# An antibody against ThiS, one variant at a time

The starting design is an antibody Fv that sits across a loop, a strand and a helix of ThiS, a thiamine biosynthesis protein from a gammaproteobacterium. Every structure and binding effect described here is computed, not measured.

Target: MTIYYYSFIDMNIFINQEKKFVEENTNLNLLLKKLRIEDKYLAIEVNLEIIPKSKYSQYIIKENDKIEIIRAVGGG

Starting design: VH: EVQLVESGGGLVQPGGSLRLSCAASGFTLSSNTIHWVRQAPGKGLEWVARIQPSIGRTRYADSVKGRFTISADTSKNTAYLQMNSLRAEDTAVYYCAKELDPFTSSGLDVWGQGTLVTVSS VL: DIQMTQSPSSLSASVGDRVTITCRASQDIVHVVGNALAWYQQKPGKAPKLLIYWADKLQSGVPSRFSGSGSGTDFTLTISSLQPEDFATYYCQQTLQKYRTFGQGTKVEIK

The predicted pose of the binder on its target:
Amino acid sequence: MTIYYYSFIDMNIFINQEKKFVEENTNLNLLLKKLRIEDKYLAIEVNLEIIPKSKYSQYIIKENDKIEIIRAVGGG
Amino acid sequence: EVQLVESGGGLVQPGGSLRLSCAASGFTLSSNTIHWVRQAPGKGLEWVARIQPSIGRTRYADSVKGRFTISADTSKNTAYLQMNSLRAEDTAVYYCAKELDPFTSSGLDVWGQGTLVTVSS
Amino acid sequence: DIQMTQSPSSLSASVGDRVTITCRASQDIVHVVGNALAWYQQKPGKAPKLLIYWADKLQSGVPSRFSGSGSGTDFTLTISSLQPEDFATYYCQQTLQKYRTFGQGTKVEIK
């Protein structure tokens, strides 16, 4: 059941240094879905801190968050 | 069939009030976002207001802020636009419309037929 | 707020012509989903009809001769082969949450 993406207010964030809009109350899991990123071998930094995958659903993105999505080539 | 039907338009004097209704059928109002968009005679479209009825969150264009109030009665599957302190420049056909996807900012896919509001002495 | 400027304000064309209409936003309207831009068609006395959302997604039931393109601030609606039923006024709209601003419209008339 998809339940929590209010189309009410967009806020500015930075993804890989590009300014973009996203809805308030978006967590990191939903962000990846909206970006159409299939999550395999990647890491997310928010404001220079790595967020573990187990915490993606709990991290609610804030206005002006600086998000770096880092793709690793094969974990190897 | 998904439909929106506006009603409540008419002739009103400047400074007067009017309440428009937007009756929804074929979908549940509380699961969507409803907008009002107006069009002055011979002019373009102007967004007026929106509401997400499930949580009652509202947004207004600067031109109507403080004078208009959008609301919803989910038990009647109906949204409303209360228009106070009406001015001649509020003369327009008023449409209600629903969001294509209630959870993203994608566009307005179902529109009513419109109801005419004329503000004139 | 974000102003939307359409060009041209009107144009005359014949059935079968390729028609392009442009829309410029006063600032980037880039959302994480895509470009937050919709296109509508409106005929006299009728409500607008959604044609395109997220700048390039065709709405269900809209003929494939309609297409949208562009990114950032500059967007285009294209009708590949104009049909008699396409003579109408077309509006772009930025669909970000704050103001949902429409362009001023482009009237497409028969030549």

Numbering is sequential along each chain. Antibody residues are marked VH or VL, and all others belong to ThiS. VH CDR2 gathers around Tyr6, Phe8 and Ile9 in the loop. VL CDR1 pairs with the strand at Phe21 and reaches the helix, while VL CDR3 lies near Asp10. Each variant is made from and compared with the best so far, called the working design.

## The Phe8 loop and the strand-helix pocket

Q: VH Arg50 packs against Phe8 and hydrogen-bonds to its backbone, VH Thr58 grazes Phe8, and VH Ser105 grazes Glu23. What does VH R50E + T58Y + S105N do?

A: Predicted binding is reduced. VH Glu50 and VH Tyr58 make no lasting contact, and VH Asn105 only brushes Asp10 and Glu23. Losing the arginine's hold is the likeliest cause.

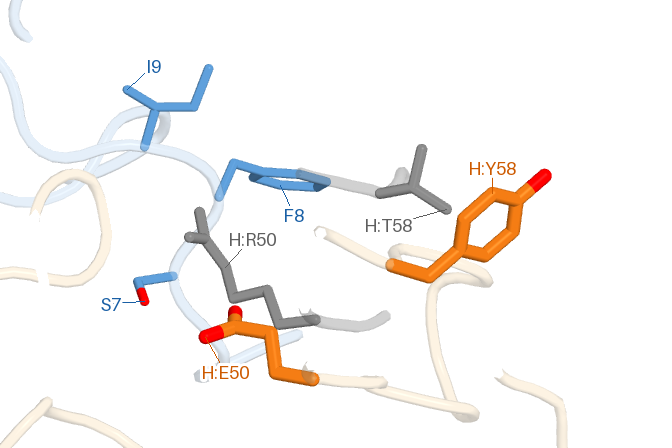
VH R50E + T58Y near Phe8, with old side chains gray, new ones orange and target residues blue. In every panel, a dashed line is a polar contact in that particular model; the text follows the consensus of the predictions, so the two can differ.

Q: What about VH T33L + VL V32T? VH Thr33 has no stable partner. VL Val32 sits among Lys20, Val22, Leu31, Lys34 and Leu35, its backbone bonded to that of Phe21.

A: The predicted loss is large, and the antibody cannot be placed reliably. Threonine has valine's shape, but its hydroxyl probably suits this greasy pocket poorly.

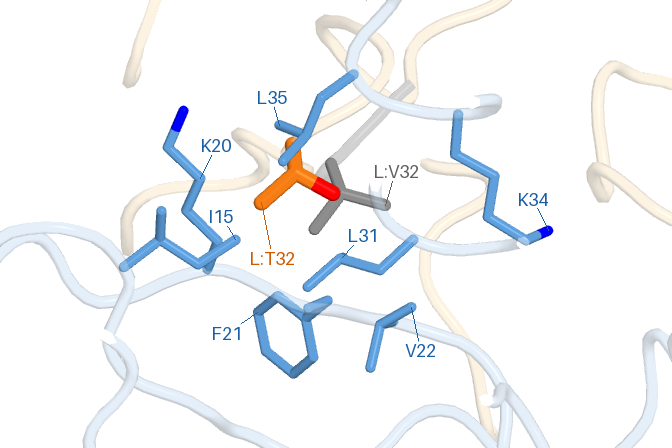
VL V32T near Val22, Leu31 and Leu35, overlaid on the earlier pose.

Q: How does VH T58G + VH F103I + VL V32A fare? Besides the pocket valine, it replaces VH Thr58, near Phe8, and VH Phe103, which skims Tyr5, Glu23 and Lys34.

A: It is far inferior by the score, with no dependable pose. Alanine may underfill the pocket, though the other mutations could contribute.

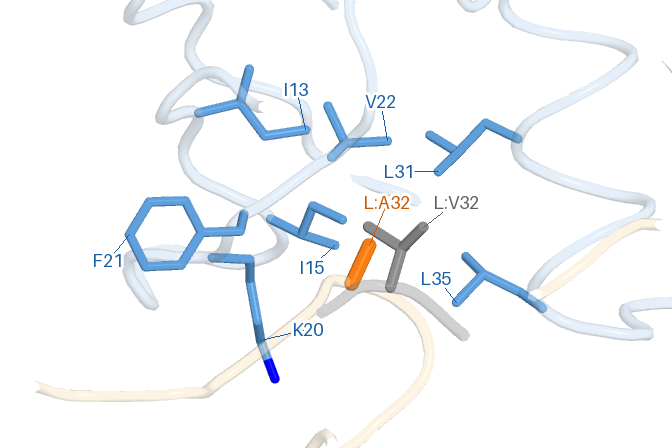
VL V32A among Val22, Leu31 and Leu35.

Q: VH Pro102 grazes Tyr5, and VL Leu96 rests on Asp10 and Phe21. What follows from VH P102S + VL L96I?

A: The modelled interface deteriorates. VL Ile96 keeps both partners and VH Ser102 brushes Phe8, but VH Arg50 loses its hold on Phe8. A looser VH CDR3 may disturb its neighbors.

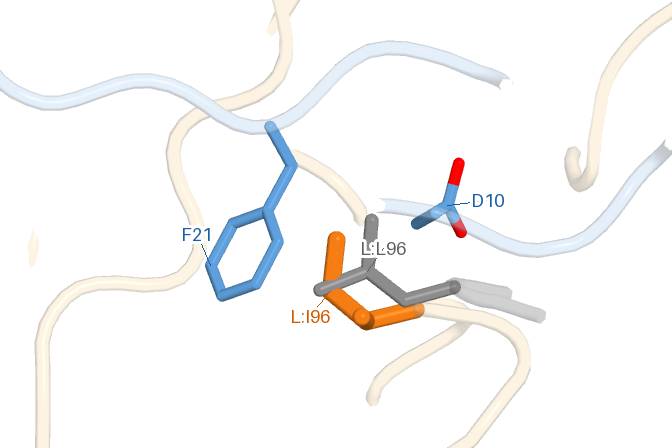
VL L96I beside Asp10 and Phe21.

Q: VL Val32 fills the pocket, VL Gln97 lies along Phe8, Ile9 and Asp10, and VL Arg100 lacks a regular partner. What comes of VL V32E + Q97S + R100N?

A: It is computed to be strongly unfavorable, and no trustworthy pose emerges. Burying a carboxylate among Val22, Leu31 and Leu35 would plausibly cost more than the nearby lysines repay.

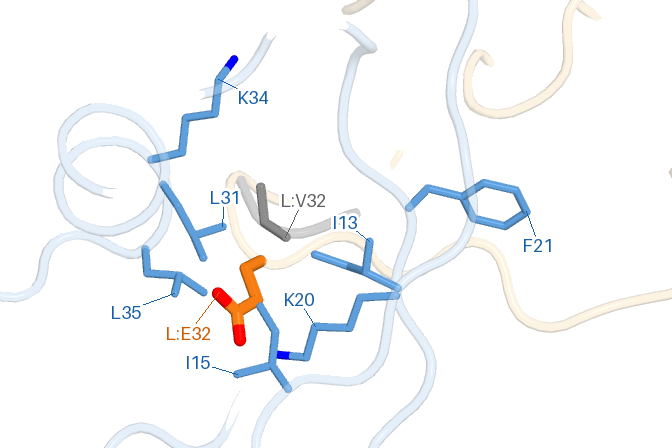
VL V32E near Leu31, Lys34 and Leu35, overlaid on the earlier pose.

Q: And VH R57L + VH P102L + VL H31N? VH Arg57 leans on Phe8, VH Pro102 grazes Tyr5, and VL His31 covers Phe21 and Val22 while hydrogen-bonding to Glu23.

A: Predicted binding is greatly reduced. The placement is uncertain, but shorter side chains might weaken the loop and strand contacts together.

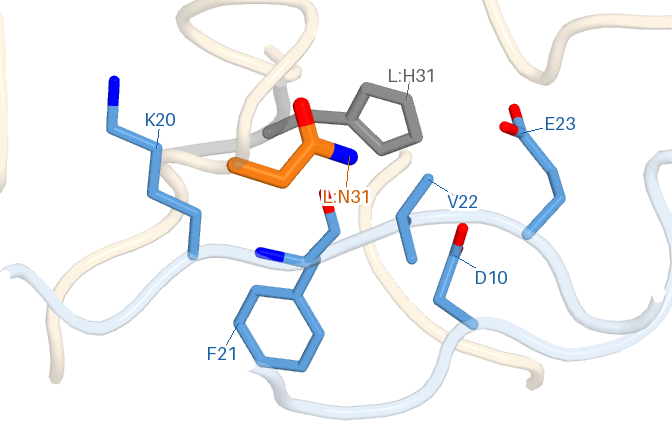
VL H31N near Phe21, Val22 and Glu23, overlaid on the earlier pose.

## The aromatic patch around Tyr6

Q: VH Thr33 makes no lasting contact, and VH Phe103 only skims Tyr5, Glu23 and Lys34. What does VH T33L + F103H bring?

A: It brings a predicted gain and becomes the working design. VH Leu33 packs against Tyr6 and Phe8, while VH His103 merely brushes Tyr6. Nonpolar contact with the rings is a plausible reason, and the result casts further suspicion on VL V32T in the earlier pairing.

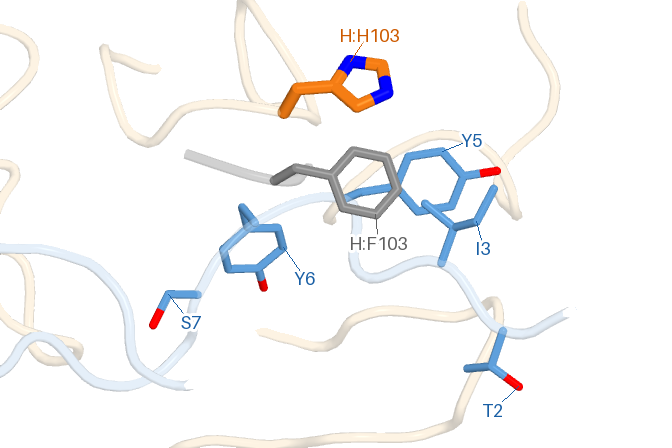
VH F103H near Tyr5, Tyr6 and Ser7.

Q: With VH Leu33 on Tyr6 and Phe8, and VH Ser54 just reaching Tyr5, what does VH L33F + S54Y change?

A: Predicted binding is essentially unchanged, so the working design stays. VH Phe33 meets the same rings and VH Tyr54 settles against Tyr5, but the extra aromatic surface seems to add little.

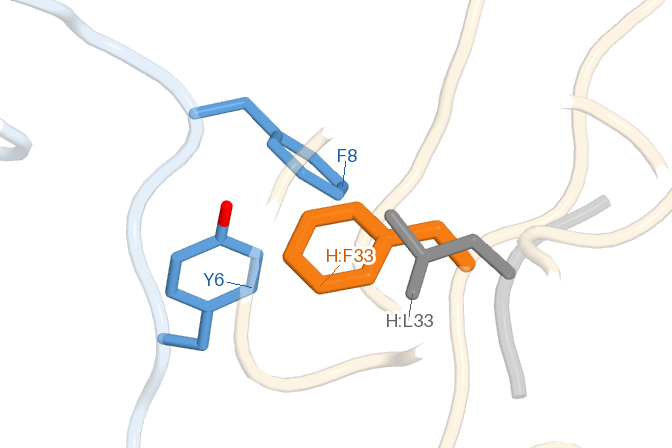
VH L33F beside Tyr6 and Phe8.

## The VL loops along the strand and helix

Q: VH Ser30 has no stable partner, VH Arg57 touches Phe8, and VL Val32 occupies the pocket. How does VH S30T + VH R57T + VL V32S compare?

A: By the score it is far inferior, and its pose is unresolved. Serine is both small and polar, so the result again suggests that the pocket needs nonpolar bulk.

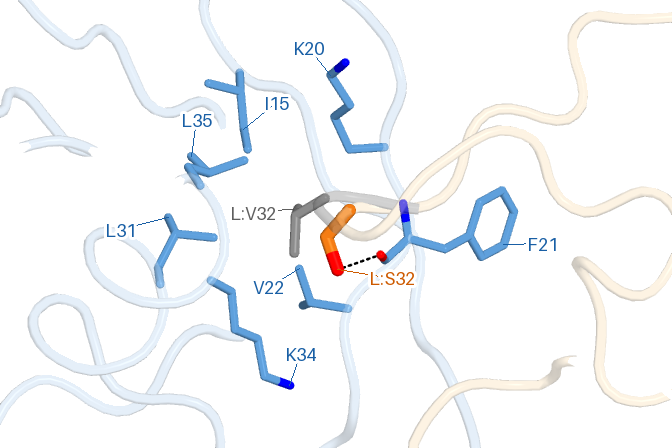
VL V32S among Val22, Leu31 and Leu35.

Q: VH Pro102 now grazes Tyr6, while VL Leu96 lies on Asp10 and Phe21. What happens with VH P102G + VL L96M?

A: A large predicted loss follows, leaving no reliable contacts to inspect. Glycine frees the backbone and methionine is more flexible than leucine, so the interface may become costlier to order.

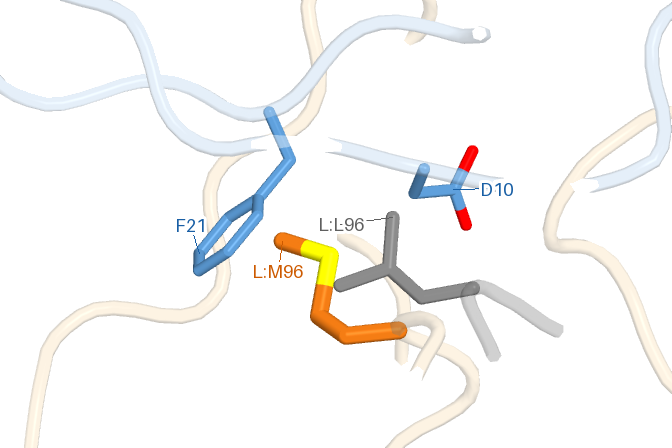
VL L96M near Asp10 and Phe21.

Q: What of VH I51F + VL V33P, where VH Ile51 has no regular target contact and VL Val33 rests against Lys34?

A: The pair is computed to be highly unfavorable, with no convincing placement. Proline could distort the backbone beside the pocket valine, or phenylalanine could crowd VH CDR2 from within.

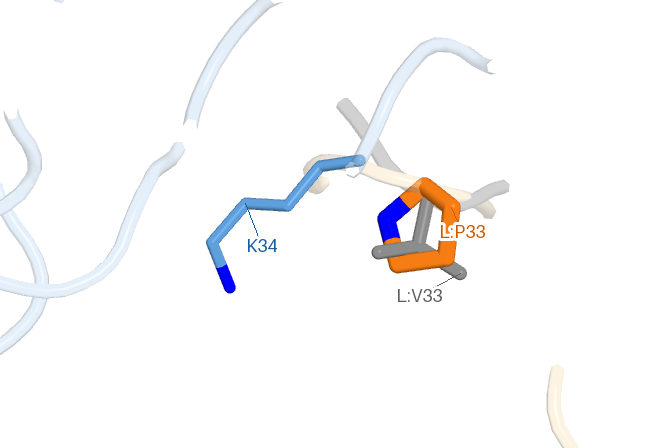
VL V33P beside Lys34.

## The VH loops and the edge at Asp10

Q: VH Gln52 contacts Tyr6 and Phe8, VH His103 brushes Tyr6, and VL Asp28 brushes Phe21. What is the effect of VH Q52D + VH H103F + VL D28M?

A: The modelled interface deteriorates. The new residues make only glancing contacts, and VL Leu96 comes away from Asp10. VH Asp52 may be too short to lie against the rings as glutamine does.

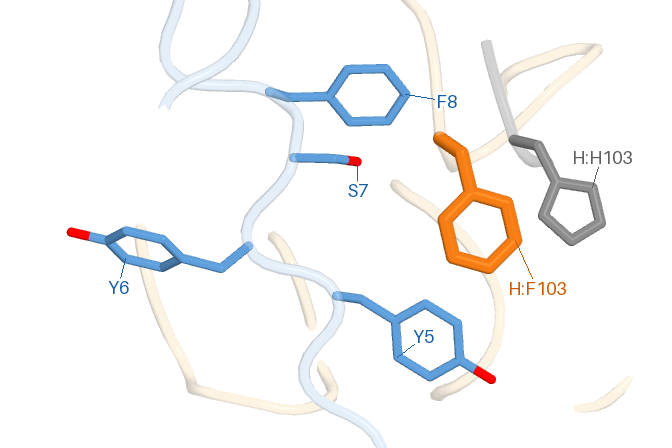
VH H103F near Tyr5, Tyr6 and Phe8.

Q: VH Ser30 and VH Ile55 lack steady partners, and VL Gln97 now only grazes Asp10. Where does VH S30D + VH I55Q + VL Q97N lead?

A: Predicted binding is improved, and all three mutations are carried forward. VL Asn97 fits against Phe8, Ile9 and Asp10, with backbone and side-chain hydrogen bonds to Asp10. VH Gln55 meets Tyr5, while VH Asp30 stays free. The shorter VL amide seems well placed, though its share is not isolated.

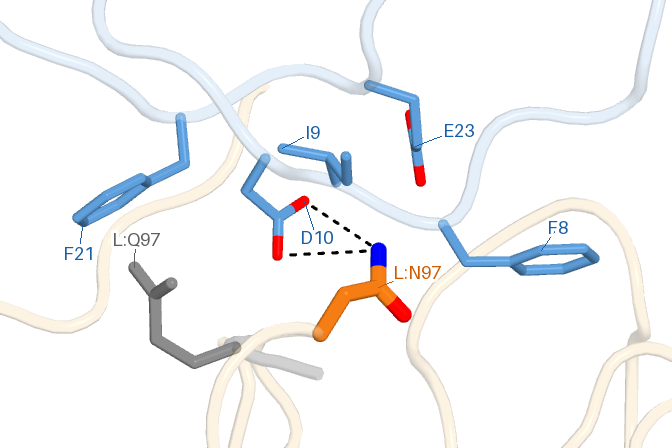
VL Q97N beside Phe8, Ile9 and Asp10.

Q: VH Glu99 has no lasting contact, and VH His103 skims Tyr6, Glu23 and Lys34. How does VH E99L + H103F do?

A: It is inferior by the score. VH Leu99 finds no partner, and VH Phe103 lies against Leu30 and Lys33, away from Tyr6. These contacts do not clearly explain the loss.

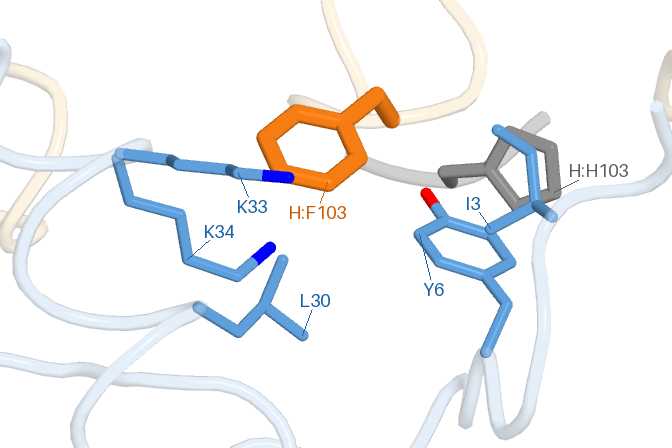
VH H103F with Tyr6, Leu30 and Lys33.

Q: VH Asp30 is unengaged, and VH Gln52 rests on Phe8. What results from VH D30S + Q52E?

A: The score is about level, and neither mutation is kept. VH Glu52 reaches Tyr6 and Phe8, and VH Ser30 grazes Tyr6. VH Leu33 and VH Pro102 gain packing with Tyr6, but the leucine leaves Phe8, so the changes may cancel.

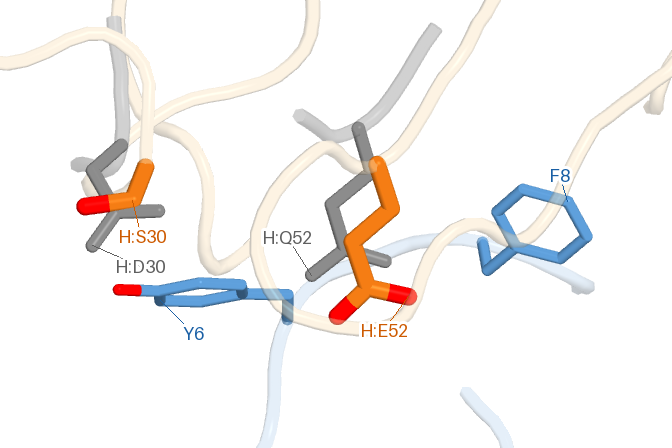
VH D30S + Q52E near Tyr6 and Phe8.

Q: What about VH Q52E + H103F + G107P? VH Gln52 touches Phe8, VH His103 skims Tyr6, Glu23 and Lys34, and VH Gly107 has no stable partner.

A: The modelled interface improves, making this the working design. VH Glu52 contacts Tyr6 and Phe8, VH Phe103 packs against Tyr6 and makes a backbone hydrogen bond to Lys34, and VH Arg59 reaches Phe8. Ser7 gains hydrogen bonds with the VH Pro102 backbone and with VL Asn97, which gives up its side-chain bond to Asp10. Since the other two mutations bring no gain in earlier combinations, the new proline may help by shaping VH CDR3.

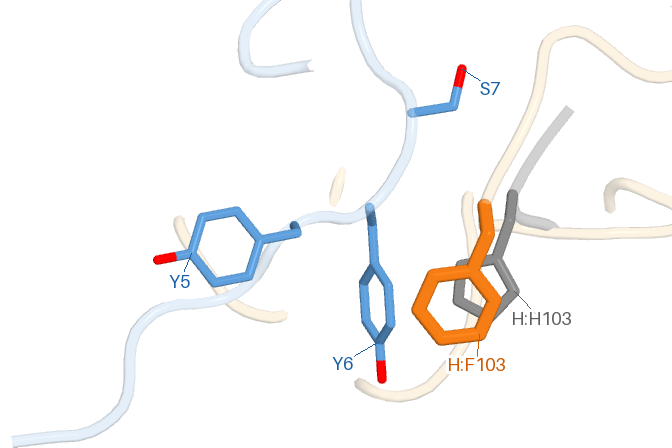
VH H103F beside Tyr5, Tyr6 and Ser7.

Q: VH Asp30 now brushes Tyr6, while VH Glu99 still lacks a partner. What does VH D30S + E99L do here?

A: It is computed to be favorable and is carried forward. VH Ser30 makes a backbone hydrogen bond to Tyr6, and VH Leu99 grazes Ser7. VH Leu33 regains Tyr6 and VL Asn97 its bond to Asp10, although VH Thr104 loses a bond to Glu23. Both mutations appear earlier without a gain, so shedding these charges probably helps only in certain surroundings.

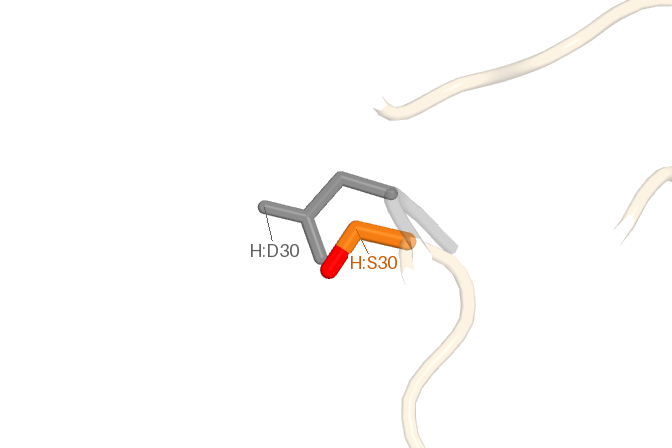
VH D30S, with no target residue close enough to draw.

Q: VH Ser30 has its backbone bond to Tyr6, and VL Leu96 lies on Phe21. How does VH S30R + VL L96R turn out?

A: Predicted binding is sharply reduced. VL Arg96 keeps Phe21 and forms a salt bridge with Asp10, and VH Thr104 bonds to Glu23 and Lys34. However, the antibody shifts: VH Arg30 finds no partner, VH Leu33 and VH Glu52 leave Tyr6, and VH Arg50 loses its bond to Phe8. The new polar contacts apparently cannot repay the loosened hold on the loop.

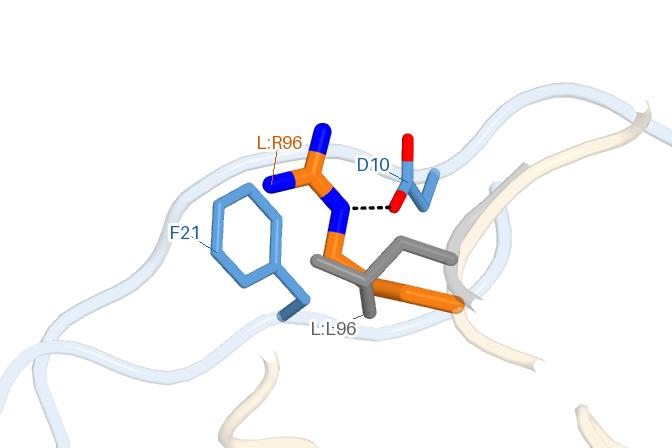
VL L96R beside Asp10 and Phe21.

## The whole interface

The best design overall carries VH T33L + Q52E + I55Q + E99L + G107P and VL Q97N. It is far superior to the start by the score, and its interface is predicted with confidence.

Final design: VH: EVQLVESGGGLVQPGGSLRLSCAASGFTLSSNLIHWVRQAPGKGLEWVARIEPSQGRTRYADSVKGRFTISADTSKNTAYLQMNSLRAEDTAVYYCAKLLDPFTSSPLDVWGQGTLVTVSS VL: DIQMTQSPSSLSASVGDRVTITCRASQDIVHVVGNALAWYQQKPGKAPKLLIYWADKLQSGVPSRFSGSGSGTDFTLTISSLQPEDFATYYCQQTLNKYRTFGQGTKVEIK

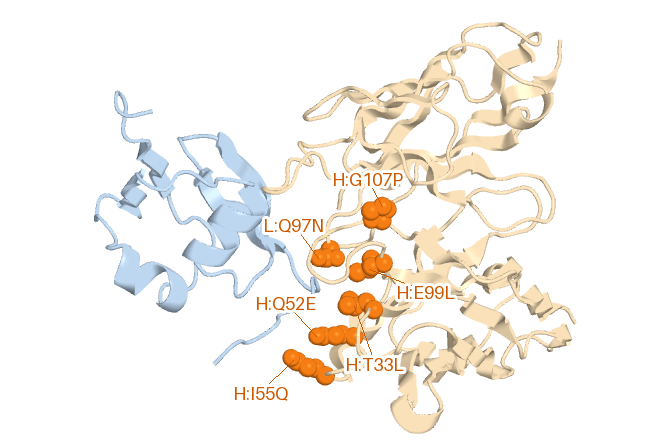
The final complex, with ThiS pale blue, the antibody pale orange and side chains that differ from the start as orange spheres.

At the strand and helix, the predictions favor keeping nonpolar VL Val32 in the pocket, with backbone pairing to Phe21 and VL His31 reaching Glu23. Every variant with a smaller, polar or charged residue in place of that valine shows a large predicted loss, though each carries other mutations too. Nearby, they favor leucine at VL 96 against Phe21 and a short amide at VL 97 for Ser7 and Asp10.

At the loop, they favor enclosing Tyr6 and Phe8 with a hydrophobic residue at VH 33, arginines at VH 50 and VH 57, and the reach of glutamate or glutamine at VH 52. In the final model, VH Phe103 covers Tyr4 and Tyr6, VH Pro102 and VH Thr104 bond to Ser7, and the small, polar VH Ser105 links Ser7, Asp10 and Glu23.

The predictions argue against replacing VH Pro102, placing proline at VL 33, reversing the charge at VH 50, or gaining a salt bridge at the expense of the contacts around Tyr6 and Phe8.